Engineer: The target is the ribonuclease VapC from Spirochaetales: MIIVLDASAGIEVALSREGAEIYERKIEKASKVITSELYKAETANVLWKYAMAGLLSKEEVQKRLKYCDELIDEYIDISENNEEALNEGIRIKHSVYDLLYLVIARRNGAILLTQDKKLKTIAKEIGVEIE

The starting design is a nanobody: QVQLQESGGGLVQPGGSLRLSCAASGSINDNVVLGWYRQAPGKQREPVAISLDPEGSEYAEPVKGRFTISRDNAQNKVYLQMNSLKPEDTAVYYCWLMNELTVESSWGQGTQVTVSS

Predicted structure:
Amino acid sequence: MIIVLDASAGIEVALSREGAEIYERKIEKASKVITSELYKAETANVLWKYAMAGLLSKEEVQKRLKYCDELIDEYIDISENNEEALNEGIRIKHSVYDLLYLVIARRNGAILLTQDKKLKTIAKEIGVEIE
Amino acid sequence: QVQLQESGGGLVQPGGSLRLSCAASGSINDNVVLGWYRQAPGKQREPVAISLDPEGSEYAEPVKGRFTISRDNAQNKVYLQMNSLKPEDTAVYYCWLMNELTVESSWGQGTQVTVSS
């Protein structure tokens, strides 16, 4: 079983949020955890919001960012999926950013782990299994 | 710059409820971080409830299960529902907003919540 983590799922695990246990069980059973290079920027941005809000110190956000990275076995270069994400985005009228994780999941027969309700809706539309 | 105005504070008995409201002068959307902070006498201002869309909400441990932050983007309002209030919740409560794109932030003037028998 191959899993794709988006940034929201990675953050859920890295911060031990309410849904982390379900994702951790899936990750433990997975043969491989993959994601887009976009994940690096998005997880950093979420942690930046936590720091700005005073929820986490600078040192804590740095530790959590490293943990987000440690969940991933392989990063998929955006260039490998950018054209498919663009074509799907045109066809179904969603942004390329929404589709990068989804097209990786579809190409690899992977289950997408996400907290993002918009991505869950799109996943159903293009036949990507979600958790 | 977004201007924030809190309302809904007051005096309440232990176990009671209050709903704080914060009106914003500008658009509330997915590109803002919103929160409620509080400052008790002699203490530092601390986060109480933070809305991080689409990531969800974070709550300080003493208020988990009792307080709920919500937002109404159409009305440019943020709310804090406070249930099962305790004397230790007594503080001035501040609404806070940060625009993620410009990194500009705003504080409200504060509203007093007093929980006393």

How does it sit?

Analyst: Every structure and outcome here is a computational prediction, with no assay behind it. Numbering runs sequentially along each chain, without an antibody scheme. The binder covers a helical patch, target Val46 to Ala53, plus the target's loop residues Arg17 and Leu55. CDR3 lies against target Trp48, Lys49 and Met52, while CDR2 reaches target Arg17, Val46, Lys49, Tyr50 and Leu55. The binder's framework Tyr37 hydrogen-bonds to the backbone of target Ala53.

Engineer: True or false: mutating binder glutamate 100 to valine weakens predicted binding.

Analyst: False; it is roughly equal. Glu100 in CDR3 packs on target Trp48 and forms a salt bridge with target Lys49. Valine keeps only the Trp48 contact, so the bridge seems dispensable. The start remains the working design.

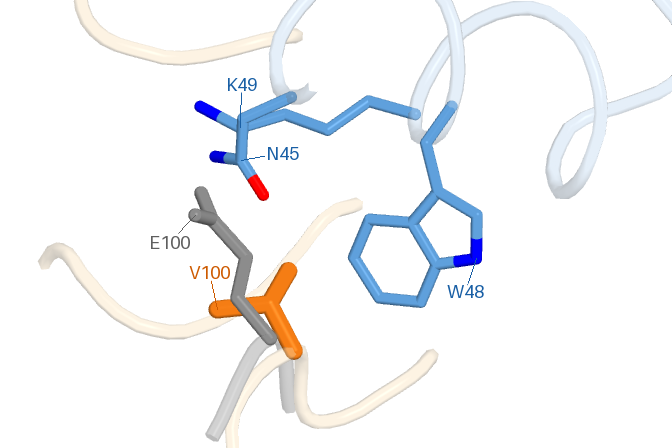
Glutamate 100 to valine beside target Trp48 and Lys49, with the old side chain gray, the new one orange and target residues blue. In every panel, a dashed line is a polar contact in that particular model; the discussion ignores those that don't recur across predictions.

Engineer: With aspartate 53 to tryptophan, is the binder expected to hold on as well?

Analyst: Yes, and even better. In CDR2, Asp53's backbone hydrogen bond to target Lys49 gives way to a ring packed on target Val46, and binder Leu52 reaches target Leu55. Binder Glu55 loses its hold on target Arg17, Val46 and Lys49, but the nonpolar packing probably outweighs that. This becomes the working design.

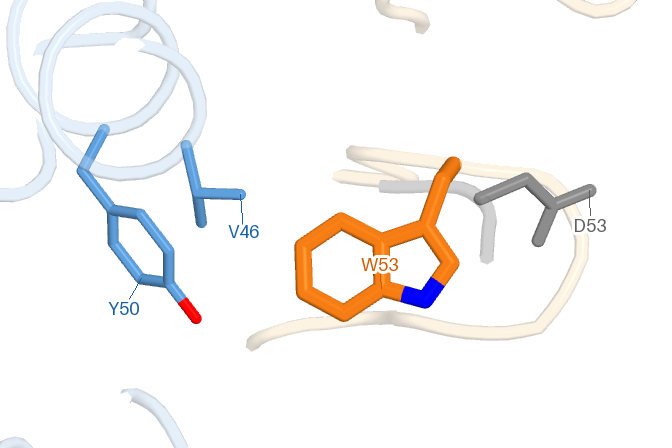
Aspartate 53 to tryptophan, with target Val46 and Tyr50.

Engineer: Do isoleucine 50 to valine and serine 57 to threonine together raise, lower or preserve predicted binding?

Analyst: They raise it, and both carry forward. In CDR2, the smaller Val50 keeps target Leu55 but leaves target Ala53, and residue 57 only grazes target Arg17 either way. Binder Trp96 picks up packing on target Met52. These small shifts don't show which mutation helps.

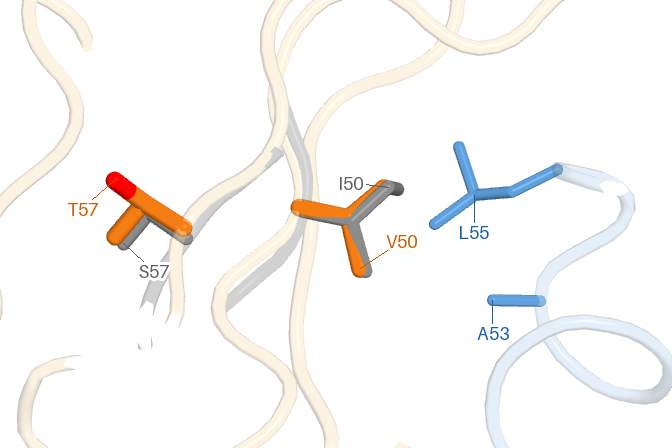
Isoleucine 50 to valine and serine 57 to threonine, with target Ala53 and Leu55.

Engineer: In which direction does leucine 52 to tyrosine push predicted binding?

Analyst: Steeply downward, so leucine stays. It nestles against target Lys49, Tyr50 and Leu55. Tyrosine adds target Val46 and a hydrogen bond to target Tyr50, but loses Leu55. Binder Trp53 also leaves Val46, and binder Glu55 loses a salt bridge that the working design makes with target Lys117. The larger ring may unsettle its neighbors.

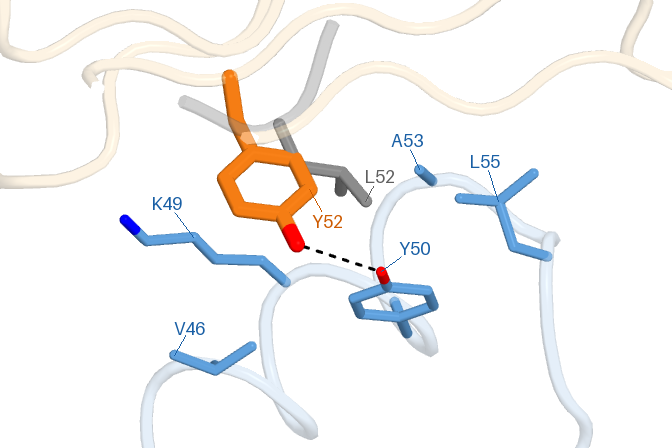
Leucine 52 to tyrosine among target Val46, Lys49, Tyr50 and Leu55.

Engineer: Valine 33 to tyrosine with leucine 52 to proline: predicted gain, loss or wash?

Analyst: A large loss, and neither is kept. Residue 33 in CDR1 still touches target Lys49, and proline keeps leucine's partners. Elsewhere, binder Trp53 gains target Ser8 and Ile11, while CDR3 loses packing on target Trp48 and Met52. Tyrosine's bulk or proline's rigid backbone could be responsible.

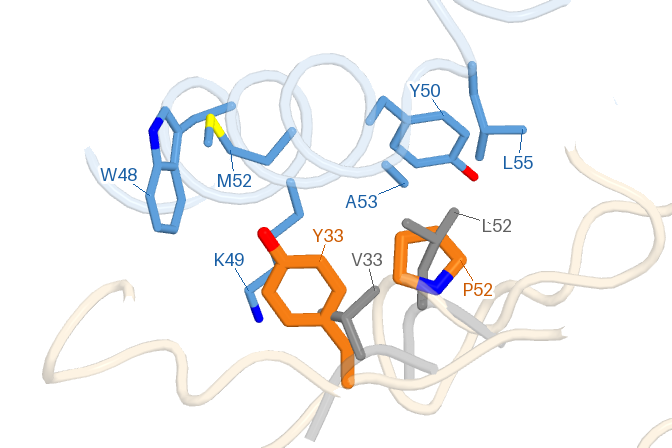
Valine 33 to tyrosine and leucine 52 to proline, with target Lys49, Tyr50 and Leu55.

Engineer: True or false: valine 50 to phenylalanine with glutamate 55 to tyrosine binds less tightly in the model.

Analyst: True, far less, so both are dropped. Phe50 adds target Ala53. Tyr55 trades the bridge to target Lys117 for packing on target Ser8 and Val46 and a backbone hydrogen bond to target Arg17. Binder Trp96 leaves target Met52. Crowding or the lost charge might explain it.

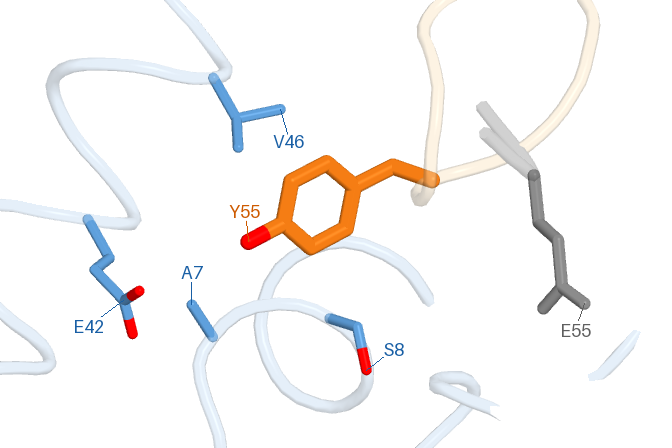
Glutamate 55 to tyrosine near target Ser8 and Val46, with the old binder laid onto the new pose.

Engineer: Does the predicted grip survive returning tryptophan 53 to aspartate?

Analyst: It weakens. Packing on target Val46 and Tyr50 gives way to the earlier backbone bond to target Lys49, and binder Glu55 swaps target Lys117 for its original partners. This supports a preference for nonpolar bulk here, and tryptophan stays.

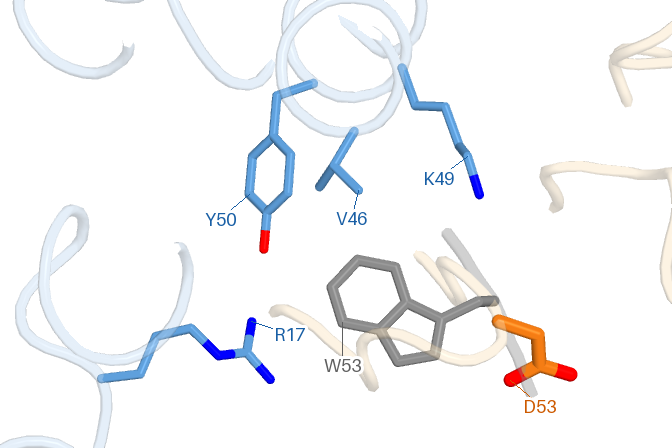
Tryptophan 53 to aspartate, with target Val46, Lys49 and Tyr50.

Engineer: Do valine 33 to aspartate and glutamate 55 to aspartate raise, lower or preserve predicted binding?

Analyst: They lower it sharply and are set aside. Asp33 all but leaves target Lys49, while the shorter Asp55 bridges to that lysine instead of target Lys117. Binder Trp53, Trp96 and Glu100 all lose packing, which the new bridge apparently cannot offset. Either mutation could be the cause.

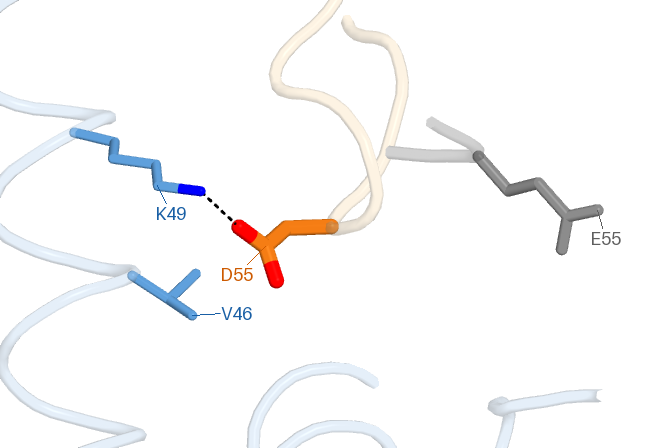
Glutamate 55 to aspartate near target Val46 and Lys49, with the old binder laid onto the new pose.

Engineer: Which way do leucine 52 to tyrosine and glutamate 58 to tyrosine push predicted binding?

Analyst: Far downward; the working design stands. Tyr52 hydrogen-bonds to target Arg17 and Tyr50 but leaves target Lys49 and Leu55. In CDR2, Tyr58 keeps target Leu55 but loses glutamate's bridge to Arg17 and its contact with Tyr50. Binder Tyr52 is costly alone, so this says little about position 58.

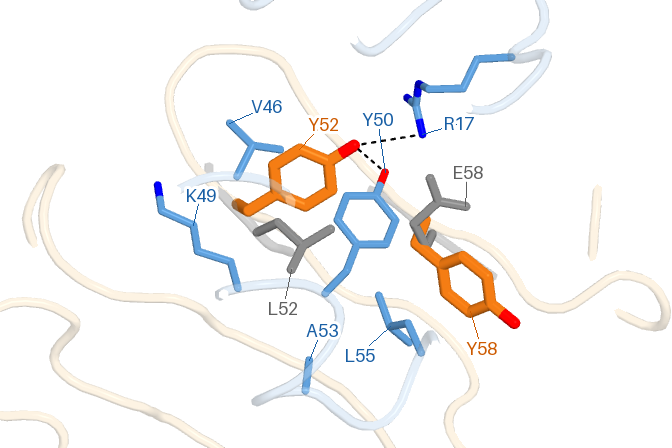
Leucine 52 and glutamate 58, each to tyrosine, with target Arg17, Tyr50 and Leu55.

Engineer: Threonine 57 to asparagine: predicted gain, loss or wash?

Analyst: A wash. Both merely brush target Arg17, so the side chain probably contributes little. Threonine stays.

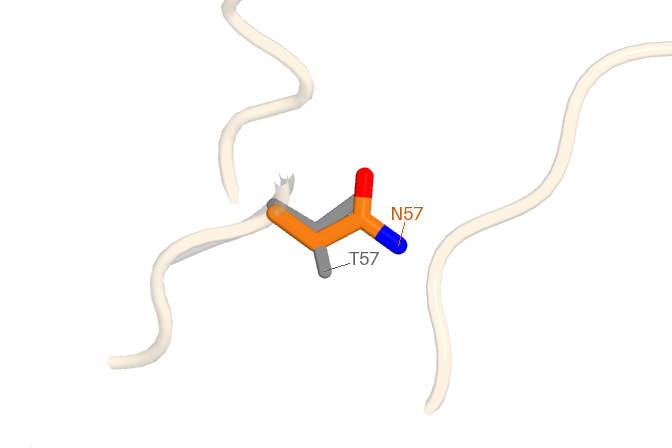
Threonine 57 to asparagine, with no target residue close enough to draw.

Engineer: True or false: glutamate 100 to tyrosine loosens predicted binding.

Analyst: True, by a wide margin, so glutamate stays. Tyrosine packs on target Trp48 and Lys49 without the salt bridge. In CDR2, Trp53 leaves target Val46 and Glu55 switches from target Lys117 to Lys49. Since valine also lacks the bridge and is tolerated, bulk is the likelier problem.

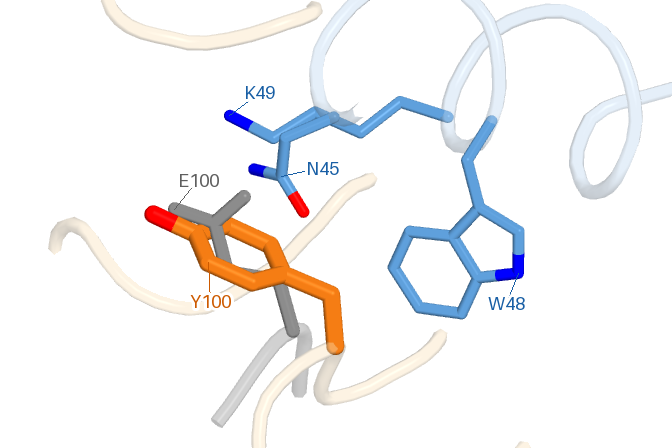
Glutamate 100 to tyrosine beside target Trp48 and Lys49.

Engineer: With glycine 56 to histidine, does the modelled binder hold on as well?

Analyst: Yes, and better. This CDR2 glycine has no side chain and scarcely meets target Arg17. Histidine packs against that arginine and hydrogen-bonds to target Tyr50, plausibly filling empty space with a ring that can do both. It joins the working design.

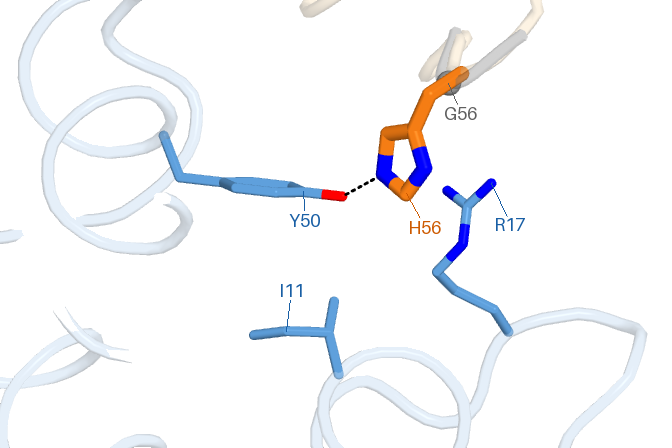
Glycine 56 to histidine, with target Ile11, Arg17 and Tyr50.

Engineer: Does threonine 57 to valine raise, lower or preserve predicted binding?

Analyst: It preserves it. Thr57 now has a backbone hydrogen bond to target Arg17, which valine loses at no evident cost. Threonine is retained.

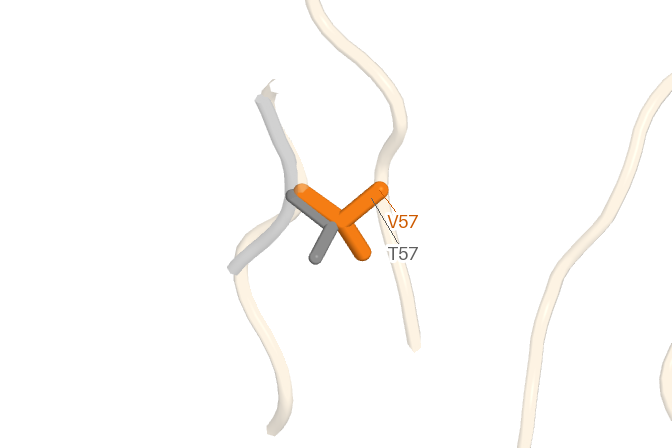
Threonine 57 to valine, with no target residue near enough to show.

Engineer: Where do valine 50 to leucine and tryptophan 53 to methionine push predicted binding?

Analyst: It stays about level, and neither is adopted. Leu50 adds target Ala53, while binder Trp96 loses target Met52. Met53 covers target Val46 and Lys49, as tryptophan now does, suggesting that a flexible nonpolar chain can stand in for the ring, at least in this pairing.

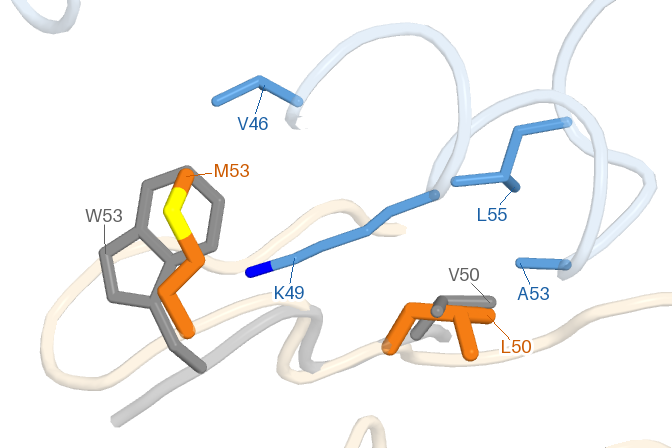
Valine 50 to leucine and tryptophan 53 to methionine, with target Val46, Lys49, Ala53 and Leu55.

Engineer: Leucine 52 to glutamate with tryptophan 53 to arginine: predicted gain, loss or wash?

Analyst: A loss, so neither stays. Glu52 bridges to target Lys49 but leaves target Leu55; Arg53 trades its packing for a bridge to target Asp116. Binder His56 and Glu58 lose their hydrogen bonds to target Tyr50. The new charge pairs seem a poor exchange for that fit.

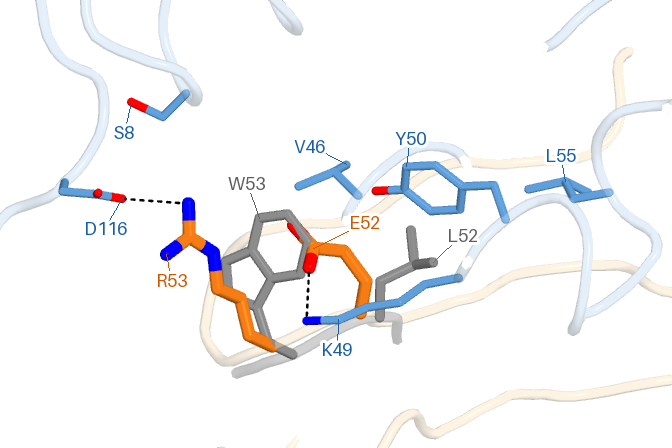
Leucine 52 to glutamate and tryptophan 53 to arginine, with target Val46, Lys49, Tyr50 and Asp116.

Engineer: True or false: glutamate 58 to isoleucine reduces predicted affinity.

Analyst: False; it is about the same. Isoleucine gives up the bridge to target Arg17 and the hydrogen bond to target Tyr50, but still packs on target Tyr50 and Leu55. That packing may be what matters. The working design keeps glutamate.

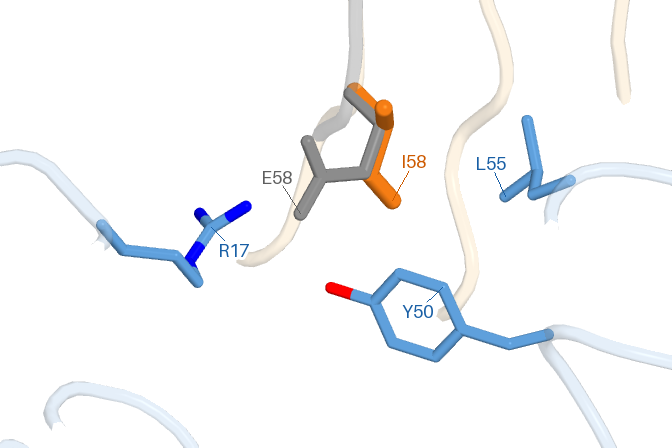
Glutamate 58 to isoleucine, with target Arg17, Tyr50 and Leu55.

Engineer: With glutamate 100 to lysine, is the binder expected to hold on as well?

Analyst: No, less well, and glutamate remains. Packing on target Trp48 and Lys49 persists, but a positive charge now sits beside Lys49 in place of the salt bridge. Repulsion is the likely cost.

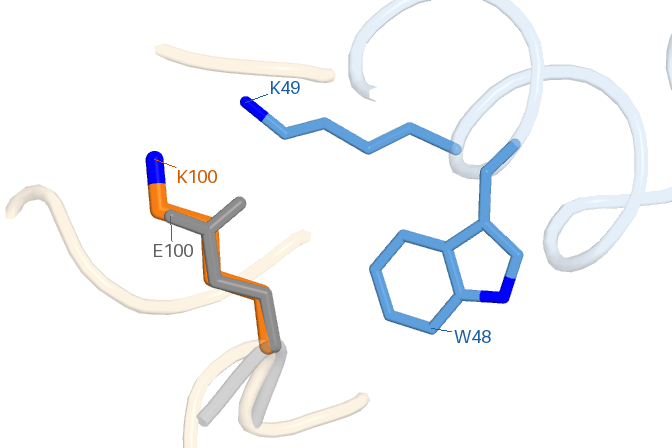
Glutamate 100 to lysine beside target Trp48 and Lys49.

Engineer: Which design is best overall?

Analyst: The one carrying Val50, Trp53, His56 and Thr57, all in CDR2. It is predicted to bind far better than the start, with a confidently modelled interface: QVQLQESGGGLVQPGGSLRLSCAASGSINDNVVLGWYRQAPGKQREPVAVSLWPEHTEYAEPVKGRFTISRDNAQNKVYLQMNSLKPEDTAVYYCWLMNELTVESSWGQGTQVTVSS

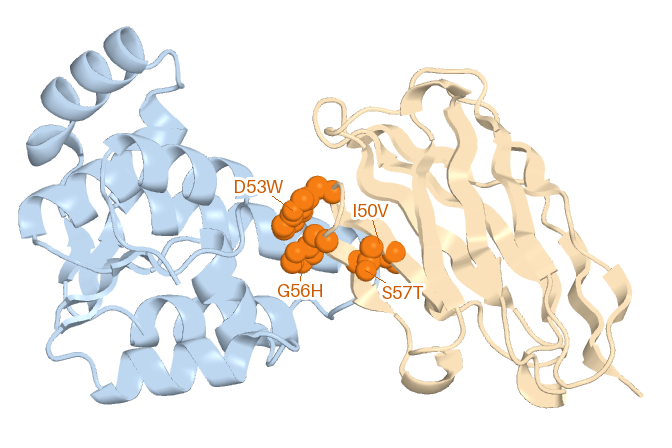
The whole final complex, with the target pale blue, the binder pale orange and side chains that differ from the start as orange spheres.

Engineer: What does this target want from a binder?

Analyst: The predictions favor close nonpolar packing on its helix. That means binder Leu52 against target Lys49, Tyr50 and Leu55, and tryptophan, or perhaps methionine, at binder position 53 over target Val46. Binder His56 adds a polar ring between target Arg17 and Tyr50. Binder Tyr37, Trp96, Met98 and Val103 cover target Trp48, Met52 and Ala53, though no step varies them.

Binder position 57 is tolerant, position 50 takes a modest aliphatic side chain, and positions 58 and 100 can swap glutamate for isoleucine and valine respectively. Binder Val33 and Glu55 are safest kept, although they change only in paired mutations. On the binder, the predictions disfavor tyrosine at 52 or 100, aspartate at 53, the charged pair at 52 and 53, and a positive charge at 100 facing target Lys49.